# Shaping a small binder for a JAB domain protein

The target, a JAB domain-containing protein from Bradymonadales: MSASSKTIDARWTPALLNELTRWVSRAYPEEGCGLILQGEGDAWRFHGCENVADKYHRLDPEQYPRTARDFYMIDPMEFVRADERGEALAVIVHSHPDVGDYFSAEDIAAATFPRDSDDEPLEPIYPDTDYLVVSVRKGKADGATLFRFDEERGEFASVKRFTEQELTGSAAPVA

The starting binder, 67 residues long: RERLDSQLEELADILKSNGVEDADEIVEVLRDALEDGNDSLVRALLGSLSQFYDDRVFDFFVRLRRR

Structure prediction before any mutation:
Amino acid sequence: MSASSKTIDARWTPALLNELTRWVSRAYPEEGCGLILQGEGDAWRFHGCENVADKYHRLDPEQYPRTARDFYMIDPMEFVRADERGEALAVIVHSHPDVGDYFSAEDIAAATFPRDSDDEPLEPIYPDTDYLVVSVRKGKADGATLFRFDEERGEFASVKRFTEQELTGSAAPVA
Amino acid sequence: RERLDSQLEELADILKSNGVEDADEIVEVLRDALEDGNDSLVRALLGSLSQFYDDRVFDFFVRLRRR
């Protein structure tokens, strides 16, 4: 009992979850995105990012065929600015509009180095970074799953699912 | 003899060809991160640059791992 509740980092506070949830839900029906950054005193904060997928799609739709409705891109300058603030990447957050909080083949491809064949093992680009996928349906978050690369299995695995209540704080008015 | 400098200049040109407006700044920050041993930032930048689907960016990363 206590072991499963102690495996989640205490820095997953209600305030953090509420903030990231509001940010990515606001992007609906597009994918929202952002970063959880570790700063002074190992504190976490959420930094909402613009999804720039439509910018690049408009620039060159052959090279960037996907739009913000089913893809996300984070401007590389977000990482430059985080470093200028003395912050390090802890979690990459994005949302899935109307399809659920699974880690898709596209999400796996974005999280790993290119391979010459499917027989080669996956190599994570960010070995110490988790991915939070938030399910947003009809503009409302209904759950999120945290994914982490499991080096022993060679694959991303779900390590925690957050309920709708955990994401929103269950702040609905008293009936 | 500054092989890294030449590779970073090439990376900047690759990023510009892919529509990255801040290519020169990104590459300068990457240079500083490499010199300072800030491996965390190096990997974050290279990971974000992989979004542009250019094999030459991947080739750059492979070369860096051998250093």
């Amino acid at each position: 009992m206590s072991a499963s509740s102690k495996t989640i980092d205490a820095r997953w506070t209600p305030a953090l979850l509420n903030e990231l949830t509001r940010w990515v839900s606001r992007a609906y029906p597009e994918e929202g995105c952002g970063l959880i950054l570790q700063g002074e005193g190992d504190a976490w904060r959420f930094h909402g990012c613009e999804n720039v997928a439509d910018k690049y799609h408009r620039l060159d739709p052959e090279q960037y065929p996907r739009t913000a409705r089913d893809f996300y891109m984070i401007d590389p300058m977000e990482f430059v600015r985080a470093d200028e603030r003395g912050e390090a990447l802890a979690v990459i957050v994005h949302s899935h509009p109307d399809v659920g909080d699974y880690f898709s083949a596209e999400d796996i491809a974005a999280a790993t180095f290119p391979r010459d064949s499917d027989d080669e093992p996956l190599e994570p680009i960010y070995p110490d970074t988790d991915y939070l996928v938030v399910s947003v349906r009809k503009g409302k978050a209904d759950g999120a799953t945290l994914f982490r690369f499991d080096e022993e299995r060679g694959e991303f695995a779900s390590v925690k699912r957050f309920t709708e209540q955990e994401l929103t704080g269950s702040a609905a008015p008293v009936a | 003899r500054e092989r890294l400098d030449s590779q970073l200049e090439e990376l900047a040109d690759i990023l510009k060809s892919n529509g990255v407006e801040d290519a020169d700044e990104i590459v300068e920050v990457l240079r500083d991160a490499l010199e300072d041993g800030n491996d965390s930032l190096v990997r974050a930048l290279l990971g974000s640059l992989s979004q542009f689907y250019d094999d030459r960016v991947f080739d750059f990363f492979v070369r860096l791992r051998r250093r």

The site centres on a target helix bearing P76, M77, F79, V80 and D83. Nearby lie the target's K55 to Y64 stretch and loops carrying M73, F113, I125 and Y126. Every structure and binding effect described here is a computational prediction, not a measurement.

Swaps always name binder residues. Each design is built on and compared with the reference, the best design so far, initially the starting binder.

## Helix 3 and the region after helix 1

Problem: What does G19E/L41M do to the starting binder?

Solution: Predicted affinity falls. Loop residue E19 reaches target L59, which glycine only grazed, and M41 on helix 3 rests against target D83 as leucine did. However, binder A44 loses target F79 and binder S48 loses its backbone hydrogen bond to target Y126, suggesting that helix 3 sits less snugly.

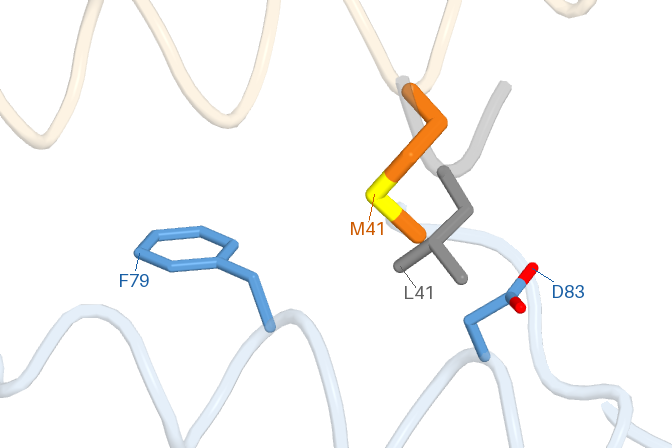
L41M near target F79 and D83, with the old side chain gray, the new one orange and target residues blue. Only one of the repeated predictions is pictured each time, with dashes for its possible hydrogen bonds; the text counts only contacts that most of the models share.

Problem: How does V20M/A44Y fare?

Solution: Predicted affinity is about the same. M20 reaches target P76, and the large Y44 ring extends from target F79 to L89 and Y126. Binder N18 loses a backbone hydrogen bond to target Y64, which may offset these gains. The reference stays.

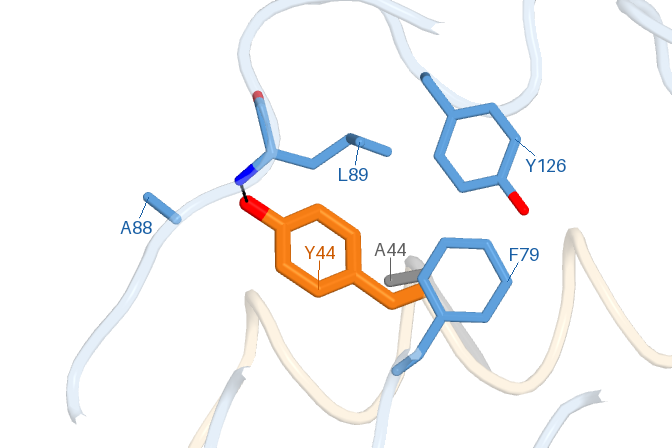
A44Y with target F79, A88, L89 and Y126.

Problem: What follows from G19M/L41R?

Solution: Predicted affinity is lower. M19 meets target L59, and R41 adds a salt bridge to target D83. Yet binder N38 loses its hydrogen bond to that aspartate, and binder A44 leaves target F79. The new charge pair may simply displace useful contacts.

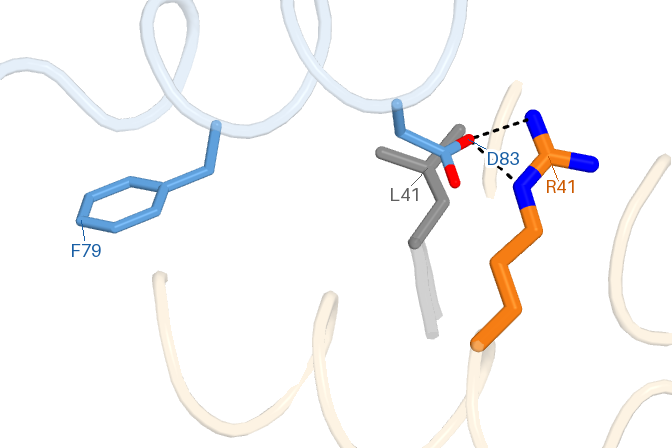
L41R with target F79 and D83.

Problem: And N18Y/L41R?

Solution: Again predicted affinity falls. R41 makes the same bridge, with the same losses. At the end of helix 1, Y18 leans on target Q63 but lacks asparagine's hydrogen bonds to target Q63 and Y64.

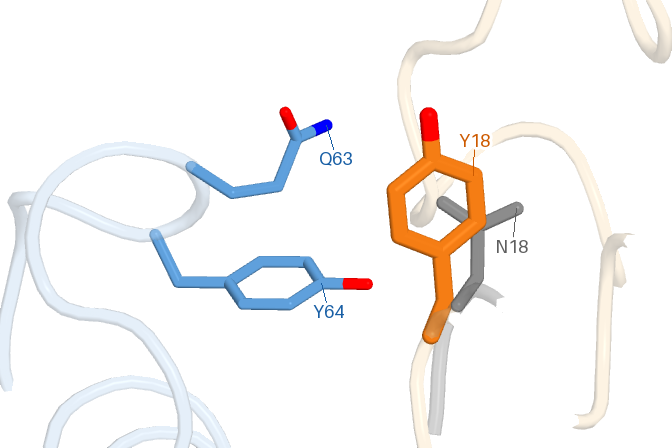
N18Y with target Q63 and Y64.

## Helix 3 and the loop that follows

Problem: What does R43D/L46A/Y53P change?

Solution: Predicted affinity rises, and this becomes the reference. D43 rests on target Y126, giving up arginine's hydrogen bonds to the backbone of target P124 and I125. A46 only brushes target I125. P53 settles against target Q63 and Y64, where tyrosine had hardly any target contact. Proline may also stiffen the loop, but no swap is tested alone.

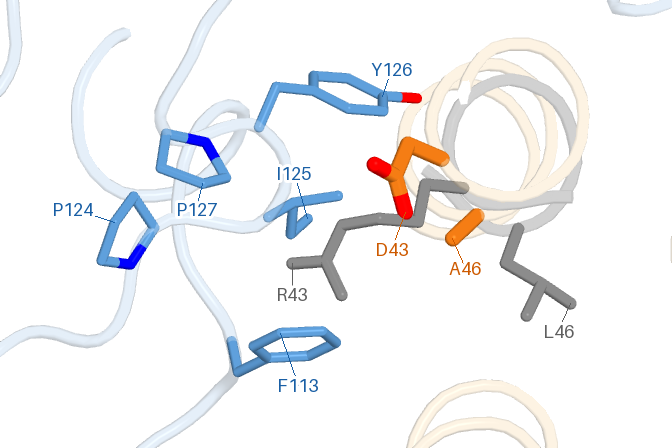
R43D and L46A with target F113, P124, I125, Y126 and P127.

Problem: How does the new reference respond to L41I/Q51F/F52E?

Solution: Predicted affinity is far lower, and the binder can no longer be placed reliably. Previously, L41 touched target D83, Q51 hydrogen-bonded to the backbone of target I74, and F52 nestled among target Y56, Y64, M73 and P76. Putting a charge in that hydrophobic pocket is a likely culprit, though the other swaps may contribute.

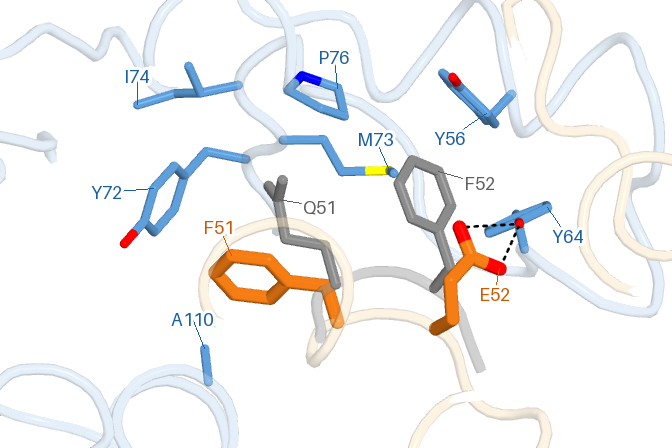
F52E and Q51F with target Y56, Y64, Y72, M73, I74, P76 and A110.

Problem: What about L41K/L45F?

Solution: Predicted affinity falls sharply. K41 pairs with target D83, and binder N38 again loses its hydrogen bond there. F45 presses on target V80, which leucine only skimmed, while binder A-to-target fit shifts enough that V29 on helix 2 loses V80. The ring may wedge the helices apart.

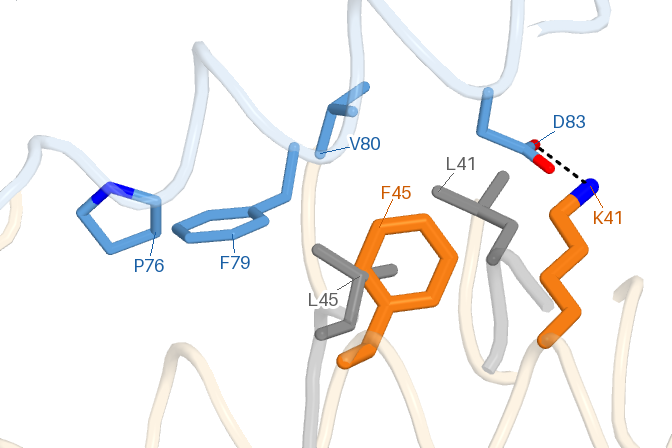
L41K and L45F with target P76, F79, V80 and D83.

## Where helices 2 and 3 meet the target

Problem: What is the effect of E25N/A44R/F58Y?

Solution: Predicted affinity is lower. R44 adds hydrogen bonds to the backbone of target F79 and E87, and Y58 on helix 4 keeps phenylalanine's contacts with target F113 and P114. The shorter N25 on helix 2 nearly loses target M77. That loss, or the cost of partly burying arginine, may outweigh the new bonds.

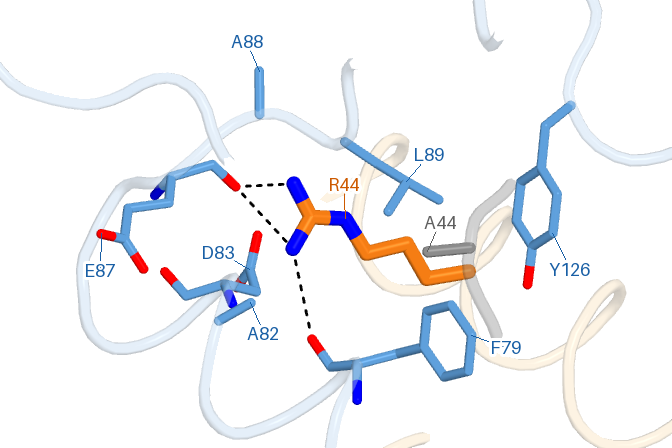
A44R with target F79, A82, D83, E87, A88, L89 and Y126.

Problem: Where does E25Q/S48L lead?

Solution: To much lower predicted affinity. Q25 still touches target M77, and L48 retains serine's contacts with target P76, F79 and Y126. Leucine could be too bulky here, but the contacts do not explain the drop.

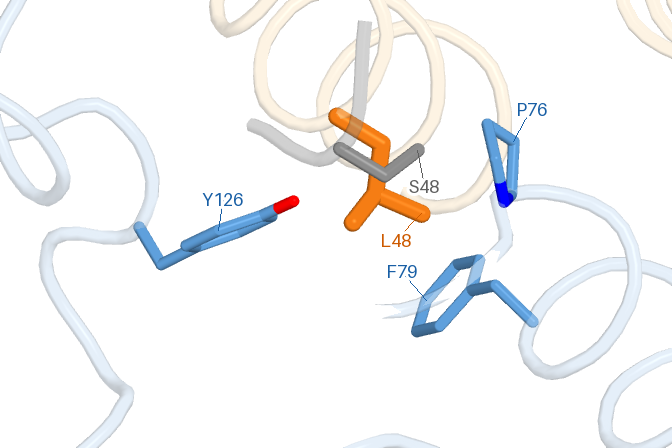
S48L with target P76, F79 and Y126.

Problem: How does V29A/A44S compare?

Solution: Predicted affinity is higher, so both swaps enter the reference. A29 still meets target V80, while S44 keeps target F79 and the backbone hydrogen bond to target Y126. With the partners unchanged, the cause is unclear; a smaller residue 29 may allow a closer approach.

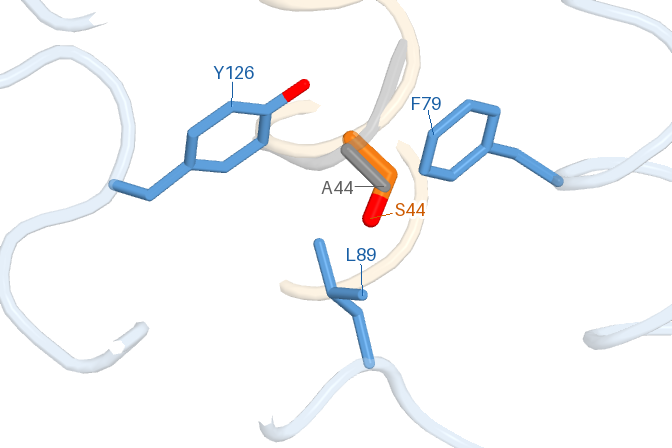
A44S with target F79, L89 and Y126.

Problem: What comes of D43K/Q51W?

Solution: Predicted affinity falls. K43, like the aspartate in this reference, only skims the target loop around Y126. W51 spreads over target Y72, M73 and A110 but lacks glutamine's hydrogen bond to the backbone of target I74. Extra surface may not repay that lost bond.

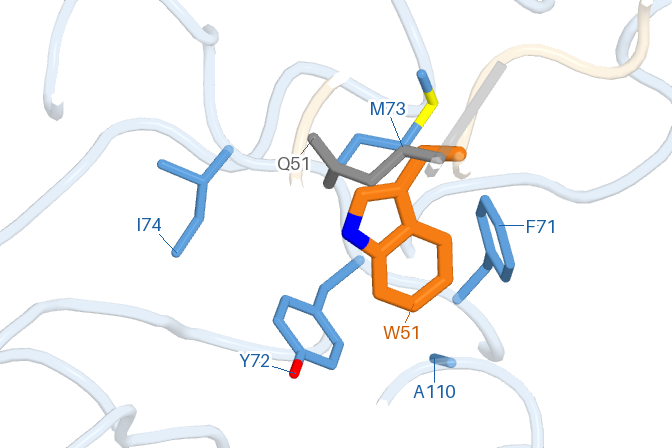
Q51W with target F71, Y72, M73, I74 and A110.

Problem: What happens with E25K/A29L?

Solution: Predicted affinity is far lower. K25 keeps target M77 and removes a negative charge near target E84, while L29 touches both target M77 and V80. But binder L41 loses target F79, hinting that the added bulk props the binder away.

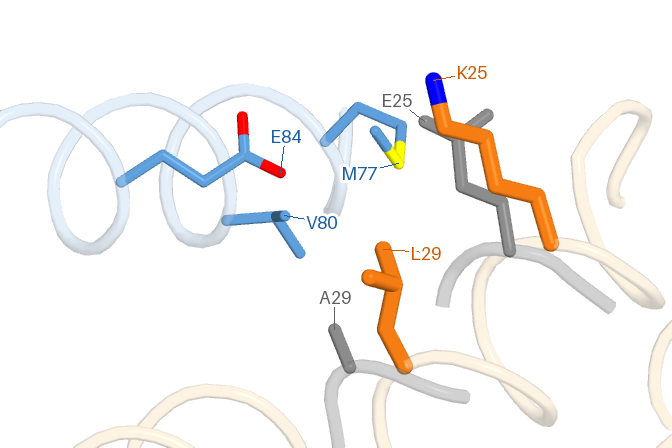
A29L and E25K with target M77, V80 and E84.

Problem: What does L45F/S48A/L49V do?

Solution: Predicted affinity falls steeply. A48 keeps serine's partners, but the shorter V49 no longer reaches target P76. F45 again presses on target V80, and binder L41 loses target F79. Both crowding and lost packing are plausible causes.

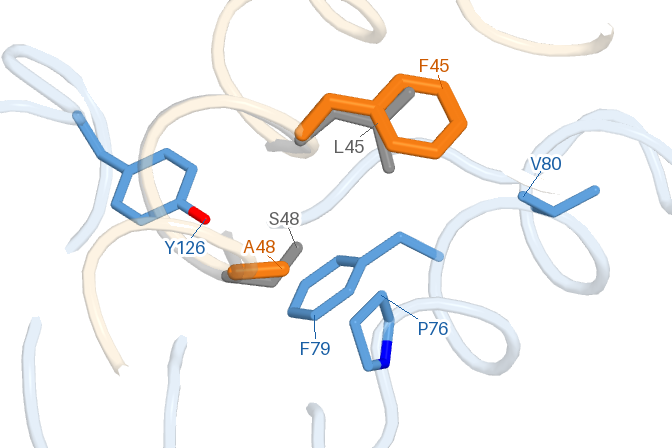
S48A and L45F with target P76, F79, V80 and Y126.

## The loops and helix 3

Problem: How does G19K/S50M turn out?

Solution: Predicted affinity rises, making this the reference. K19 forms a salt bridge with target D60, which neither glutamate nor methionine made here. M50 lies against target F113 and I125, a hydrophobic patch that serine hardly reached. Binder E21 also gains a backbone hydrogen bond to target Y56. Either swap, or both, could be responsible.

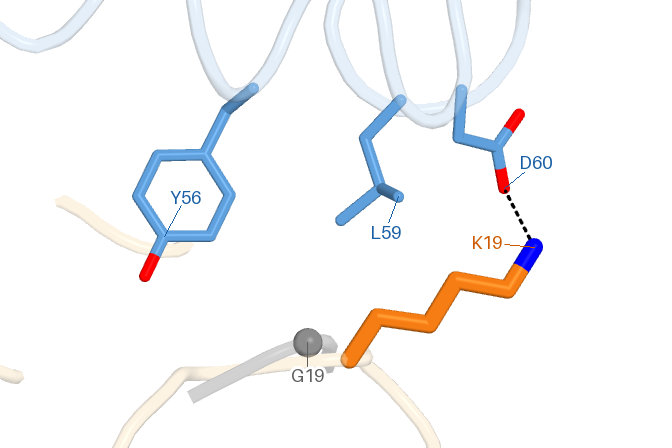
G19K with target Y56, L59 and D60.

Problem: What is the result of N18S/S48G?

Solution: Predicted affinity is essentially unchanged, and the reference stays. Unlike tyrosine, S18 preserves the hydrogen bonds to target Q63 and Y64. G48 makes only faint contact with target P76, F79 and Y126, so serine's contacts there appear dispensable, at least in this pairing.

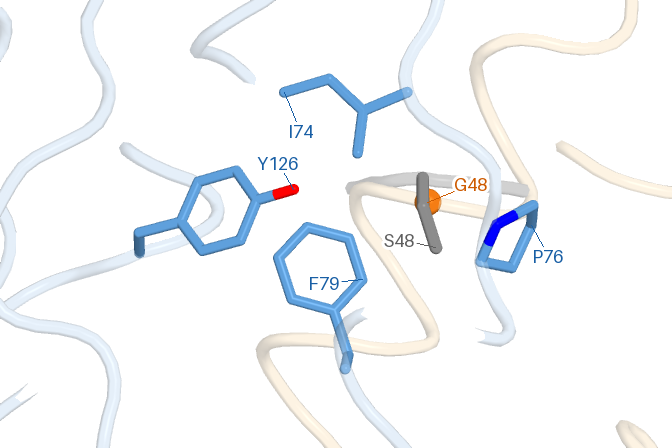
S48G with target I74, P76, F79 and Y126.

Problem: What about N38A/L45W?

Solution: Predicted affinity is much lower. A38 cannot make asparagine's hydrogen bond to target D83. W45 covers target F79, V80 and D83, but binder L41 and S44 both lose F79. As with phenylalanine, the ring seems to gain contacts at its neighbours' expense.

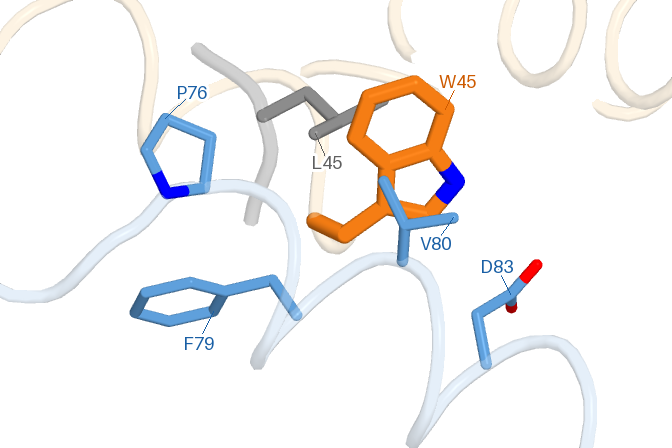
L45W with target P76, F79, V80 and D83.

Problem: How does E21S/S40D/F52M perform?

Solution: Predicted affinity falls. S21 replaces a salt bridge to target K55 with a hydrogen bond, and D40 only grazes target A88. M52 keeps target Y64 but loses Y56, M73 and P76, suggesting that a flexible chain fills this pocket less well than a ring.

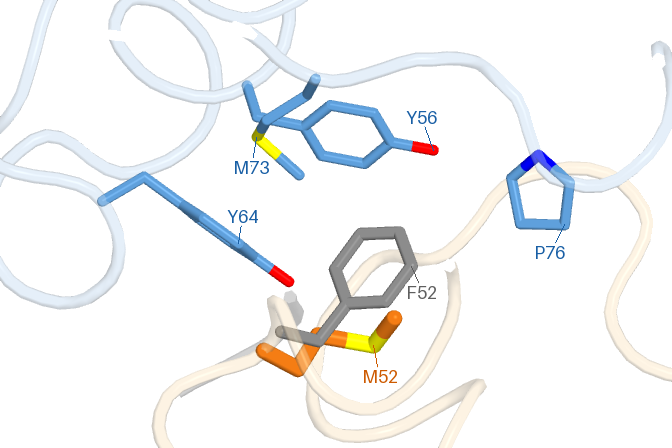
F52M with target Y56, Y64, M73 and P76.

## What this target wants

The best design overall carries G19K/V29A/R43D/A44S/L46A/S50M/Y53P. Its predicted affinity is far higher than the starting binder's, and its interface is modelled with confidence.

Its sequence: RERLDSQLEELADILKSNKVEDADEIVEALRDALEDGNDSLVDSLAGSLMQFPDDRVFDFFVRLRRR

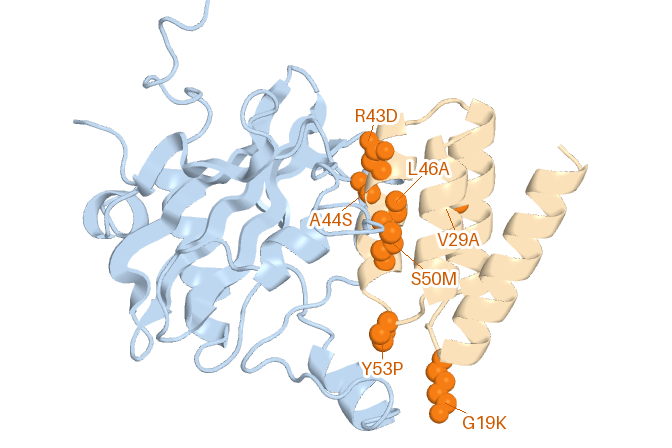
The final complex, with the target pale blue, the binder pale orange and side chains that differ from the start as orange spheres.

Because the swaps come in groups, individual preferences remain inferences. The predictions favor a hydrophobic centre: binder F52 among target Y56, Y64, M73 and P76, binder I26 and L49 on target P76, and binder M50 on target F113 and I125. Binder P53 adds packing against target Y64.

Against the target helix, they favor modest side chains: A29, S44 and serine or glycine at 48, alongside L41 and L45. Tyrosine at 44 appears tolerated, without a gain.

Around this centre, they favor polar groups with specific partners: binder K19 with target D60, binder E21 with target K55, binder N38 with target D83, binder Q51 with the backbone of target I74, and asparagine or serine at binder position 18 with target Q63.

The predictions argue against rings at binder positions 45 and 51, leucine at 29 or 48, a positive charge at 41, and replacing E25 or F52. A new contact tends to pay only when the neighbouring ones survive.